# Fitting a nanobody to a KTSC domain

How can a binder grip a surface that mixes oily side chains with polar amides? Burying hydrocarbon is usually favorable, but a polar group that loses its water needs a new hydrogen-bond partner. This site, on a KTSC domain-containing protein from Bacillales, poses that problem to a 117-residue nanobody. Every structure and binding effect described here is inferred by computation, and none is observed.

Target sequence: MRSFFRQFLPRQNQPQEITYKELDSKLIKAARYDLATSHLYIRFHDGRELVYCRVTPYAYNAFLNADSFSDHFHSFISQRYLNYQVM

Starting nanobody: QVQLVESGGGLVQSGDSLRLSCTASGRDGIFYFMGWYRQAPGKRRELVADIDSDGEPLYADSVKGRFTISRDNTKDTVYLQMNSLKPEDTAVYYCNANDLVEQEAYWGKGTQVTVSS

Predicted complex (target, then binder):
Amino acid sequence: MRSFFRQFLPRQNQPQEITYKELDSKLIKAARYDLATSHLYIRFHDGRELVYCRVTPYAYNAFLNADSFSDHFHSFISQRYLNYQVM
Amino acid sequence: QVQLVESGGGLVQSGDSLRLSCTASGRDGIFYFMGWYRQAPGKRRELVADIDSDGEPLYADSVKGRFTISRDNTKDTVYLQMNSLKPEDTAVYYCNANDLVEQEAYWGKGTQVTVSS
Repeated sequence: MRSFFRQFLPRQNQPQEITYKELDSKLIKAARYDLATSHLYIRFHDGRELVYCRVTPYAYNAFLNADSFSDHFHSFISQRYLNYQVM
Repeated sequence: QVQLVESGGGLVQSGDSLRLSCTASGRDGIFYFMGWYRQAPGKRRELVADIDSDGEPLYADSVKGRFTISRDNTKDTVYLQMNSLKPEDTAVYYCNANDLVEQEAYWGKGTQVTVSS
């Protein structure tokens, strides 16, 4: 059974880029996950953007739930997945 | 508006079983993931088990073969059957739910599980 569409209601002050979420991290500025391709997009504060390939929804869910996005990224993402720079 | 309410925690002896339940309210659809995390004093919160909307589970290595996660999407409820409990399973267990599209994580207030030797 696939997830049902959630009715979207715009919120005051929500960023117009609704597919990227800003993260509370000194390393990571924002992230976006594409469920259909299993690609995790990470924007870093230094201006780079990388895509990480074949990140399962479970792996992404663990990242979303991390106490520290930077620590989780370093431990479980940065060297685990094929990745390349976008632009 | 979204609330996650856990139940089923308690004090038990080593080798006993407990079943945790968590019911979500305040949402007009099902969550892609529901799951359980736990936190013991002085430790980081750690994943126990996750389950996707199709019922496919993922377990932490420390609980495989002892714990079983399941969900009932008609009741917006996730369950954790905990068998062969050990003192090291002592923790506050938190219900978690995520909608990956909105990137919104929801957490319950937690239920204490204490396993005495």

Numbering runs sequentially along each chain, without an antibody scheme. All mutations are in the binder, and each mutant is built on the running best and compared with it.

The target's helical surface presents Pro57, Tyr58, Tyr60, Asn61, Leu64 and Asn65, while its Thr19, Lys21, Arg32, Tyr33 and Leu35 lie in nearby loops and strands. The binder meets them with its framework and its three binding loops, CDR1 to CDR3.

## Ile30→Leu and Phe33→Val

This CDR1 mutant is expected to be a much weaker binder. Ile30 only grazes target Phe4, whereas Phe33 rests against target Pro57, Tyr58 and Asn61. Valine may be too short to fill the ring's place, but the mutant has no reliable pose in which to check.

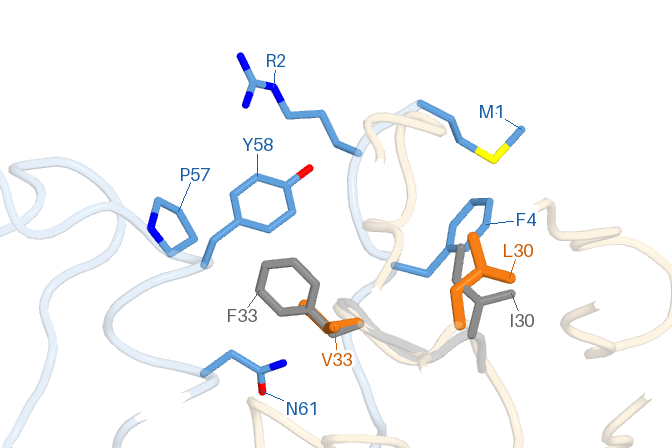
Ile30→Leu and Phe33→Val overlaid on the earlier pose near target Phe4, Pro57, Tyr58 and Asn61, with old side chains gray, new ones orange and target residues blue. The close-ups each come from a single predicted structure, whose polar contacts are dashed; the text counts only contacts that most of the models share.

## Ile30→Trp and Glu104→Arg

The predicted effect is about neutral, and the starting design remains the running best. Trp30 finds no lasting partner, and CDR3 position 104 trades a faint touch on target Lys21 for one on target Leu64. Both positions seem peripheral enough here to absorb added bulk or a reversed charge.

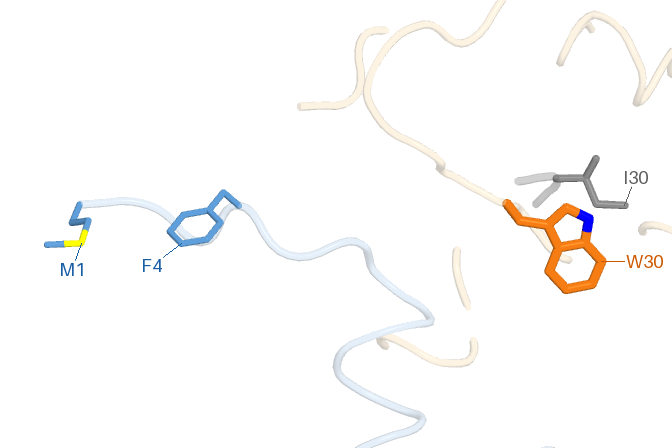
Ile30→Trp with target Met1 and Phe4.

## Phe33→Val and Ala105→Leu

The calculation strongly disfavors this pair. Ala105 in CDR3 only brushes target Asn65, and the mutant cannot be placed with confidence. Losing the Phe33 ring is again a suspect, although the bulkier leucine could also interfere.

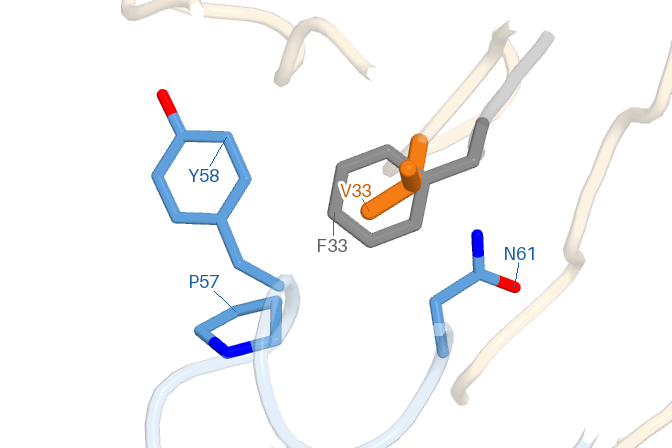
Phe33→Val with target Pro57, Tyr58 and Asn61.

## Phe33→Thr and Asn98→His

These mutations are predicted to destabilize the complex greatly. Asn98 in CDR3 hydrogen-bonds to target Asn61 and Asn65, an arrangement that suits an amide able to both donate and accept. Histidine may not match that geometry, and threonine offers less surface than Phe33. With no dependable pose, the two costs cannot be told apart.

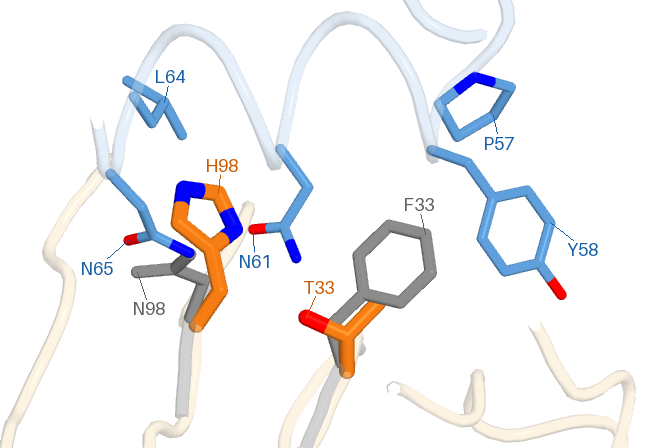
Phe33→Thr and Asn98→His overlaid on the earlier pose near target Pro57, Tyr58, Asn61 and Asn65.

## Ile30→Pro

The calculation rates this mutant about level with the running best, and it is not kept. The glancing contact with target Phe4 disappears. Since both proline and tryptophan are tolerated, position 30 probably contributes little.

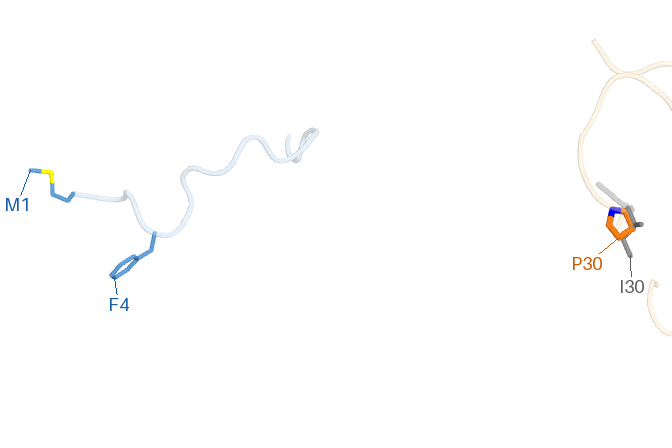
Ile30→Pro with target Met1 and Phe4.

## Ser53→Thr and Asn96→Arg

The predicted effect is strongly negative. Ser53 in CDR2 has no regular partner, while Asn96 in CDR3 hydrogen-bonds to target Asn65. A long, charged arginine may fit poorly where a short amide sits, though the uncertain pose leaves this a guess.

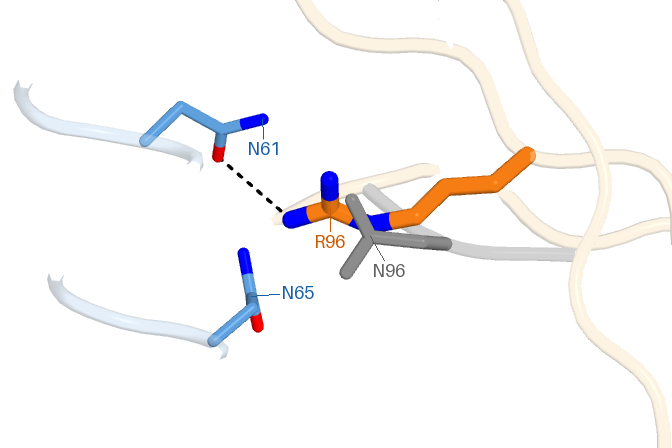
Asn96→Arg with target Asn61 and Asn65.

## Tyr32→Asp and Gln103→Arg

This mutant is inferior by the score. Tyr32 in CDR1 lies against target Leu35 and Pro57. Gln103 in CDR3 hydrogen-bonds to target Tyr60 and the backbone of target Thr19, and also engages target Lys21. No trustworthy pose emerges, but aspartate beside hydrocarbon and arginine beside lysine are both plausible liabilities.

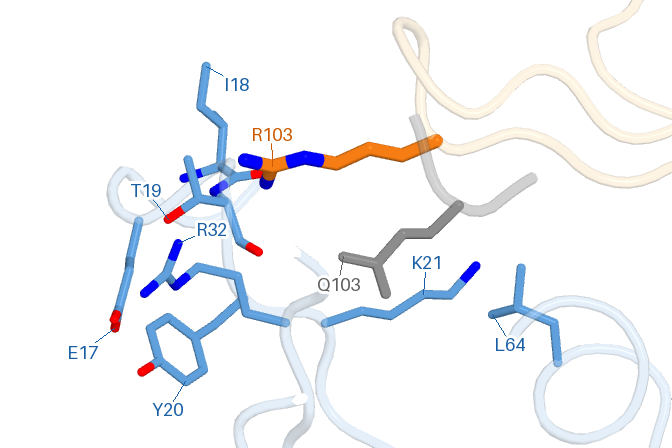
Gln103→Arg overlaid on the earlier pose near target Thr19, Lys21 and Arg32.

## Tyr32→His and Glu102→Lys

This mutant is expected to be a much stronger binder and becomes the running best. His32 keeps the contact with target Leu35 but gives up target Pro57, and CDR3 position 102 has no steady partner before or after.

Elsewhere, binder Asn98, Leu100 and Val101 gain packing against target Leu64, Asn61 and Leu35 respectively, while binder Asp50 loses its hydrogen bond to target Asn61. CDR3 may be settling more closely, but neither mutation can be credited alone.

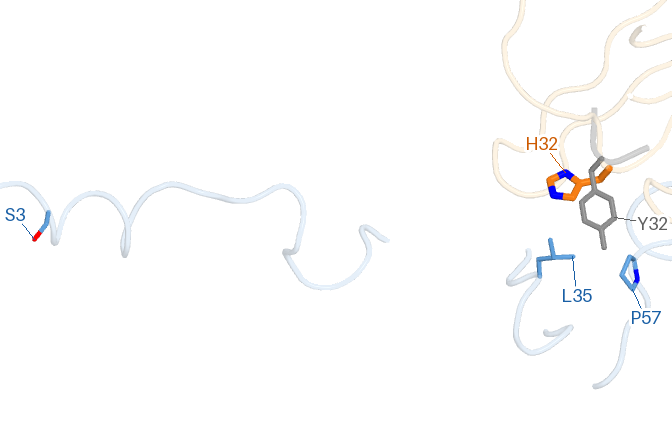
Tyr32→His with target Ser3, Leu35 and Pro57.

## Leu100→Phe and Gln103→Glu

A large destabilization of the complex is predicted. Leu100 in CDR3 nestles among target Tyr33, Pro57, Tyr60 and Asn61, where a rigid ring may fit less well. Glutamate keeps glutamine's shape but cannot donate a side-chain hydrogen bond to a backbone carbonyl. Both explanations are tentative, as the pose is unresolved.

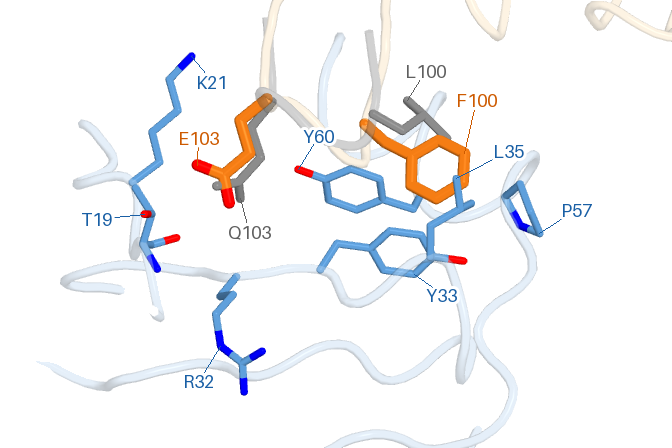
Leu100→Phe and Gln103→Glu overlaid on the earlier pose near target Thr19, Lys21, Tyr33, Pro57 and Tyr60.

## Asn96→Arg

On its own, this mutation is heavily disfavored by the calculation. Arg96 still hydrogen-bonds to target Asn65 and also reaches the backbone of target Leu64, and binder Asp50 regains its bond to target Asn61. However, binder Arg45 loses its bond to the target Asn65 backbone, and binder Glu56 and Leu58 both let go of target Tyr58. The long side chain seems to win local contacts by shifting the wider interface.

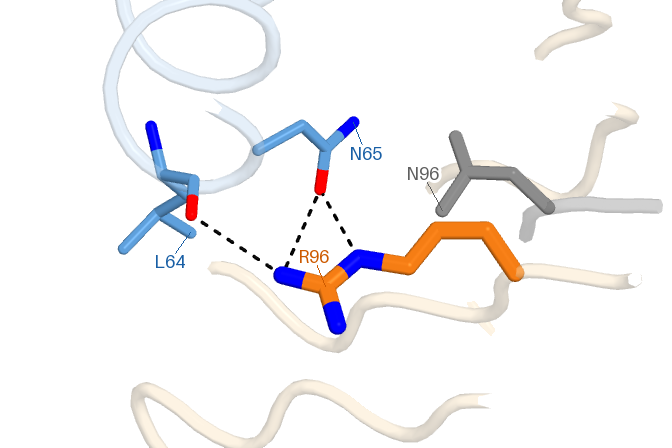
Asn96→Arg with target Leu64 and Asn65.

## Asp52→Ser and Leu100→Tyr

The mutant is far inferior by the score and has no credible pose. Asp52 in CDR2 both touches and hydrogen-bonds to target Tyr58. The smaller serine might lose that grip, while tyrosine might crowd the space that Leu100 fills.

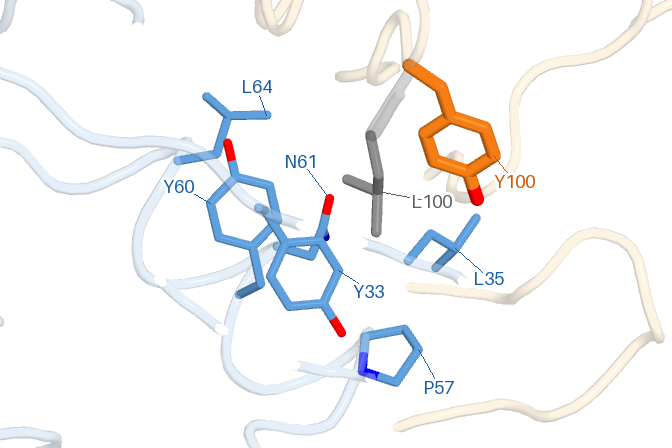
Leu100→Tyr overlaid on the earlier pose near target Tyr33, Pro57, Tyr60 and Asn61.

## Asp52→Thr

The predicted effect is positive, so Thr52 joins the running best. It keeps the packing against target Tyr58 but drops the hydrogen bond. Threonine offers the ring a methyl group and avoids the cost of partly burying a charge, which may be worth more than the lost bond.

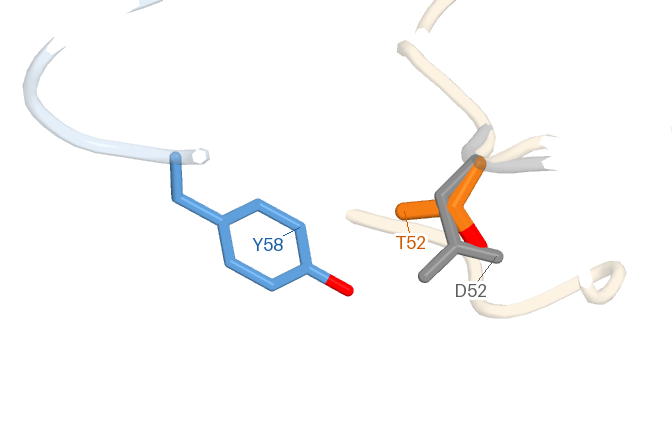
Asp52→Thr with target Tyr58, the earlier binder overlaid on the new pose.

## Leu100→Phe

A weaker binder is expected from this single mutation. Phe100 retains leucine's contacts with target Pro57, Tyr60 and Asn61 and also reaches target Tyr33, Leu35 and Leu64. The extra contacts do not explain the decline; perhaps the ring fits only with strain.

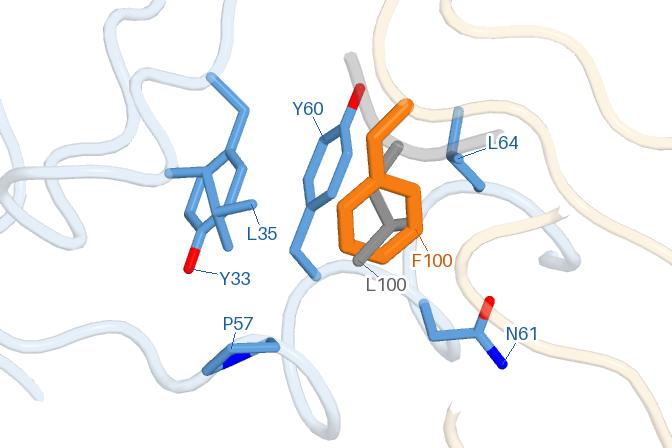
Leu100→Phe with target Tyr33, Leu35, Pro57, Tyr60, Asn61 and Leu64.

## Ser53→Gln and Gln103→Leu

The calculation disfavors this mutant by a wide margin. Position 53 stays out of steady contact. Leu103 preserves the packing and main-chain bond with target Lys21, but cannot hydrogen-bond to target Thr19 or Tyr60. Those losses are the likelier cause, and new packing between binder Ala105 and target Leu64 does not appear to repay them.

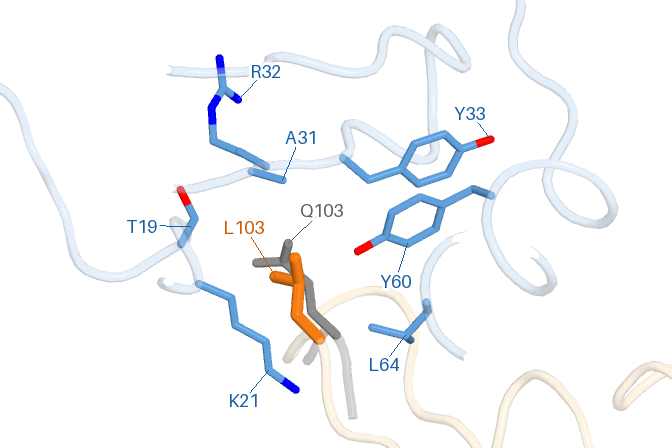
Gln103→Leu with target Thr19, Lys21 and Tyr60.

## Leu100→Phe and Ala105→Val

Together these are predicted to destabilize the complex severely. Phe100 again spreads to target Tyr33 and Leu64. Val105 also presses on target Leu64, while binder Asn98 loses touch with it. Two enlarged side chains may be crowding one spot and displacing their neighbor.

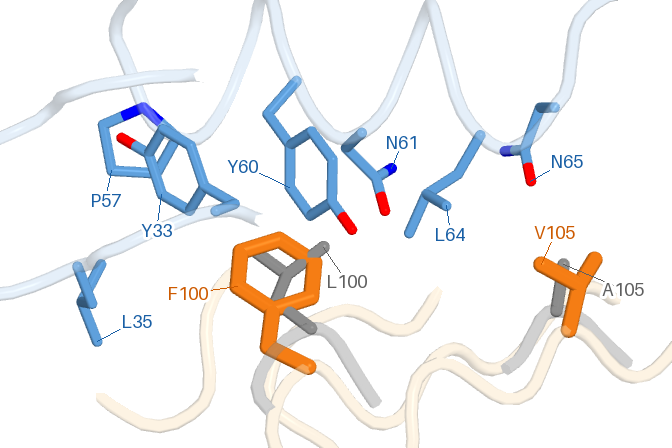
Leu100→Phe and Ala105→Val with target Tyr33, Pro57, Tyr60, Leu64 and Asn65.

## Val101→Glu

Essentially no change in binding is predicted, and Val101 stays. In this comparison the CDR3 valine touches target Pro10, whereas glutamate leans on target Leu35. The position is probably exposed enough for a charge to remain in water.

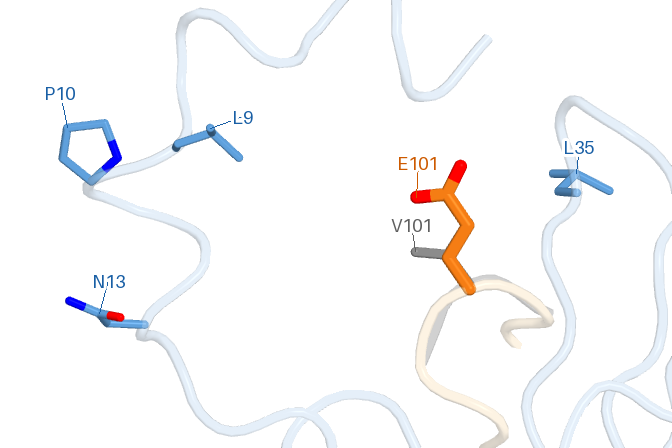
Val101→Glu with target Pro10 and Leu35.

## Ser53→Tyr and Leu58→Ile

This CDR2 mutant is superior by the score and takes over as the running best. Tyr53 makes no persistent contact, and Ile58 lies against target Tyr58 as leucine does.

The contact changes are in CDR3. Binder Gln103 gives up its hydrogen bonds to target Lys21 and Tyr60, gains one to the target Tyr33 backbone and meets target Arg32. Binder Glu104 forms a salt bridge with target Lys21. These may underlie the gain, but the contacts do not show which mutation brings them about, or how.

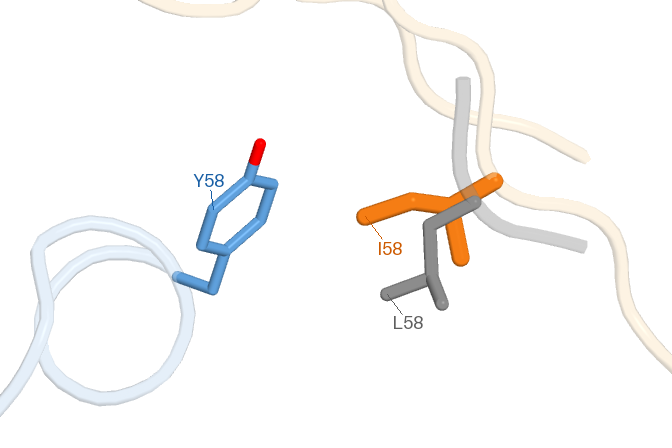
Leu58→Ile with target Tyr58.

## Leu100→Phe and Gln103→Asp

The predicted effect is negative and large. Asp103 touches target Lys21 and hydrogen-bonds to target Tyr60, but loses glutamine's bonds to the backbone of target Thr19 and Tyr33, probably because it is shorter and lacks a donor. Phe100 again reaches further than leucine, while binder His32 and Ala105 lose their packing against target Leu35 and Leu64 respectively.

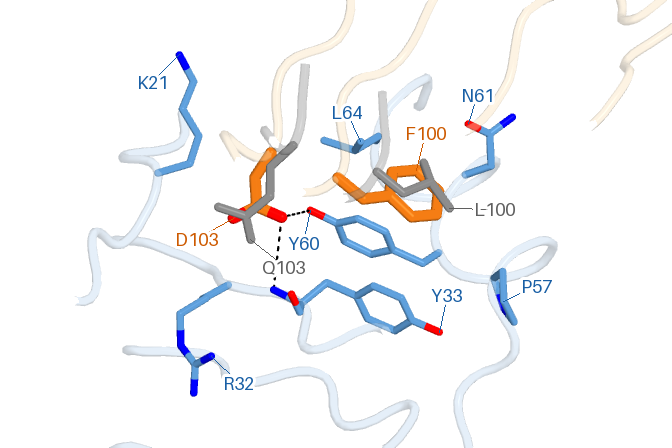
Leu100→Phe and Gln103→Asp with target Lys21, Arg32, Tyr33, Pro57 and Tyr60.

## The resulting design

The overall best carries Tyr32→His, Asp52→Thr, Ser53→Tyr, Leu58→Ile and Glu102→Lys. It has a confidently modelled interface and is expected to be a much stronger binder than the starting nanobody.

Final nanobody: QVQLVESGGGLVQSGDSLRLSCTASGRDGIFHFMGWYRQAPGKRRELVADITYDGEPIYADSVKGRFTISRDNTKDTVYLQMNSLKPEDTAVYYCNANDLVKQEAYWGKGTQVTVSS

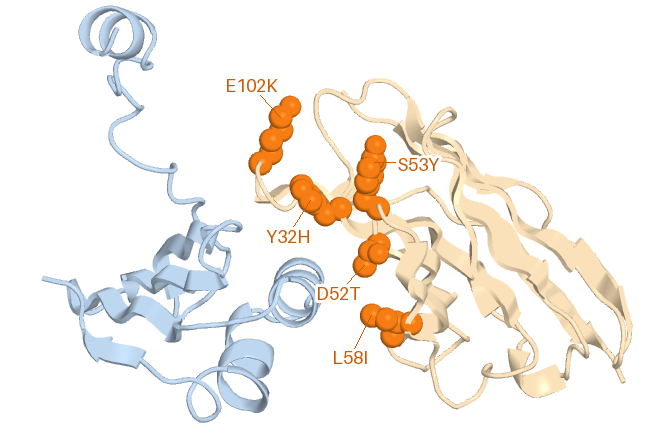
The final complex, with the target pale blue, the binder pale orange and the mutated side chains as orange spheres.

## What this target asks of a binder

The predictions favor compact, neutral partners for target Asn61 and Asn65, supplied by binder Asn96 and Asn98. Binder Tyr37 and Trp107 also meet target Asn65, and Asp50 bonds to target Asn61, though these three are never varied.

Around target Pro57, Tyr58 and Tyr60, the calculation favors close, uncharged packing from binder Phe33, Thr52, Ile58 and Leu100. At the neighboring patch, it favors binder His32 against target Leu35 and Gln103 bonding to the target backbone, with Glu104 beside target Lys21. Binder positions 30 and 101 appear permissive, and Tyr53 and Lys102 come with predicted gains despite having no steady contact.

The clearest things to avoid are arginine at binder position 96 and phenylalanine at 100, each disfavored alone despite adding local contacts. Shrinking Phe33, replacing Gln103 and enlarging Ala105 also look unfavorable, though that evidence comes only from double mutants.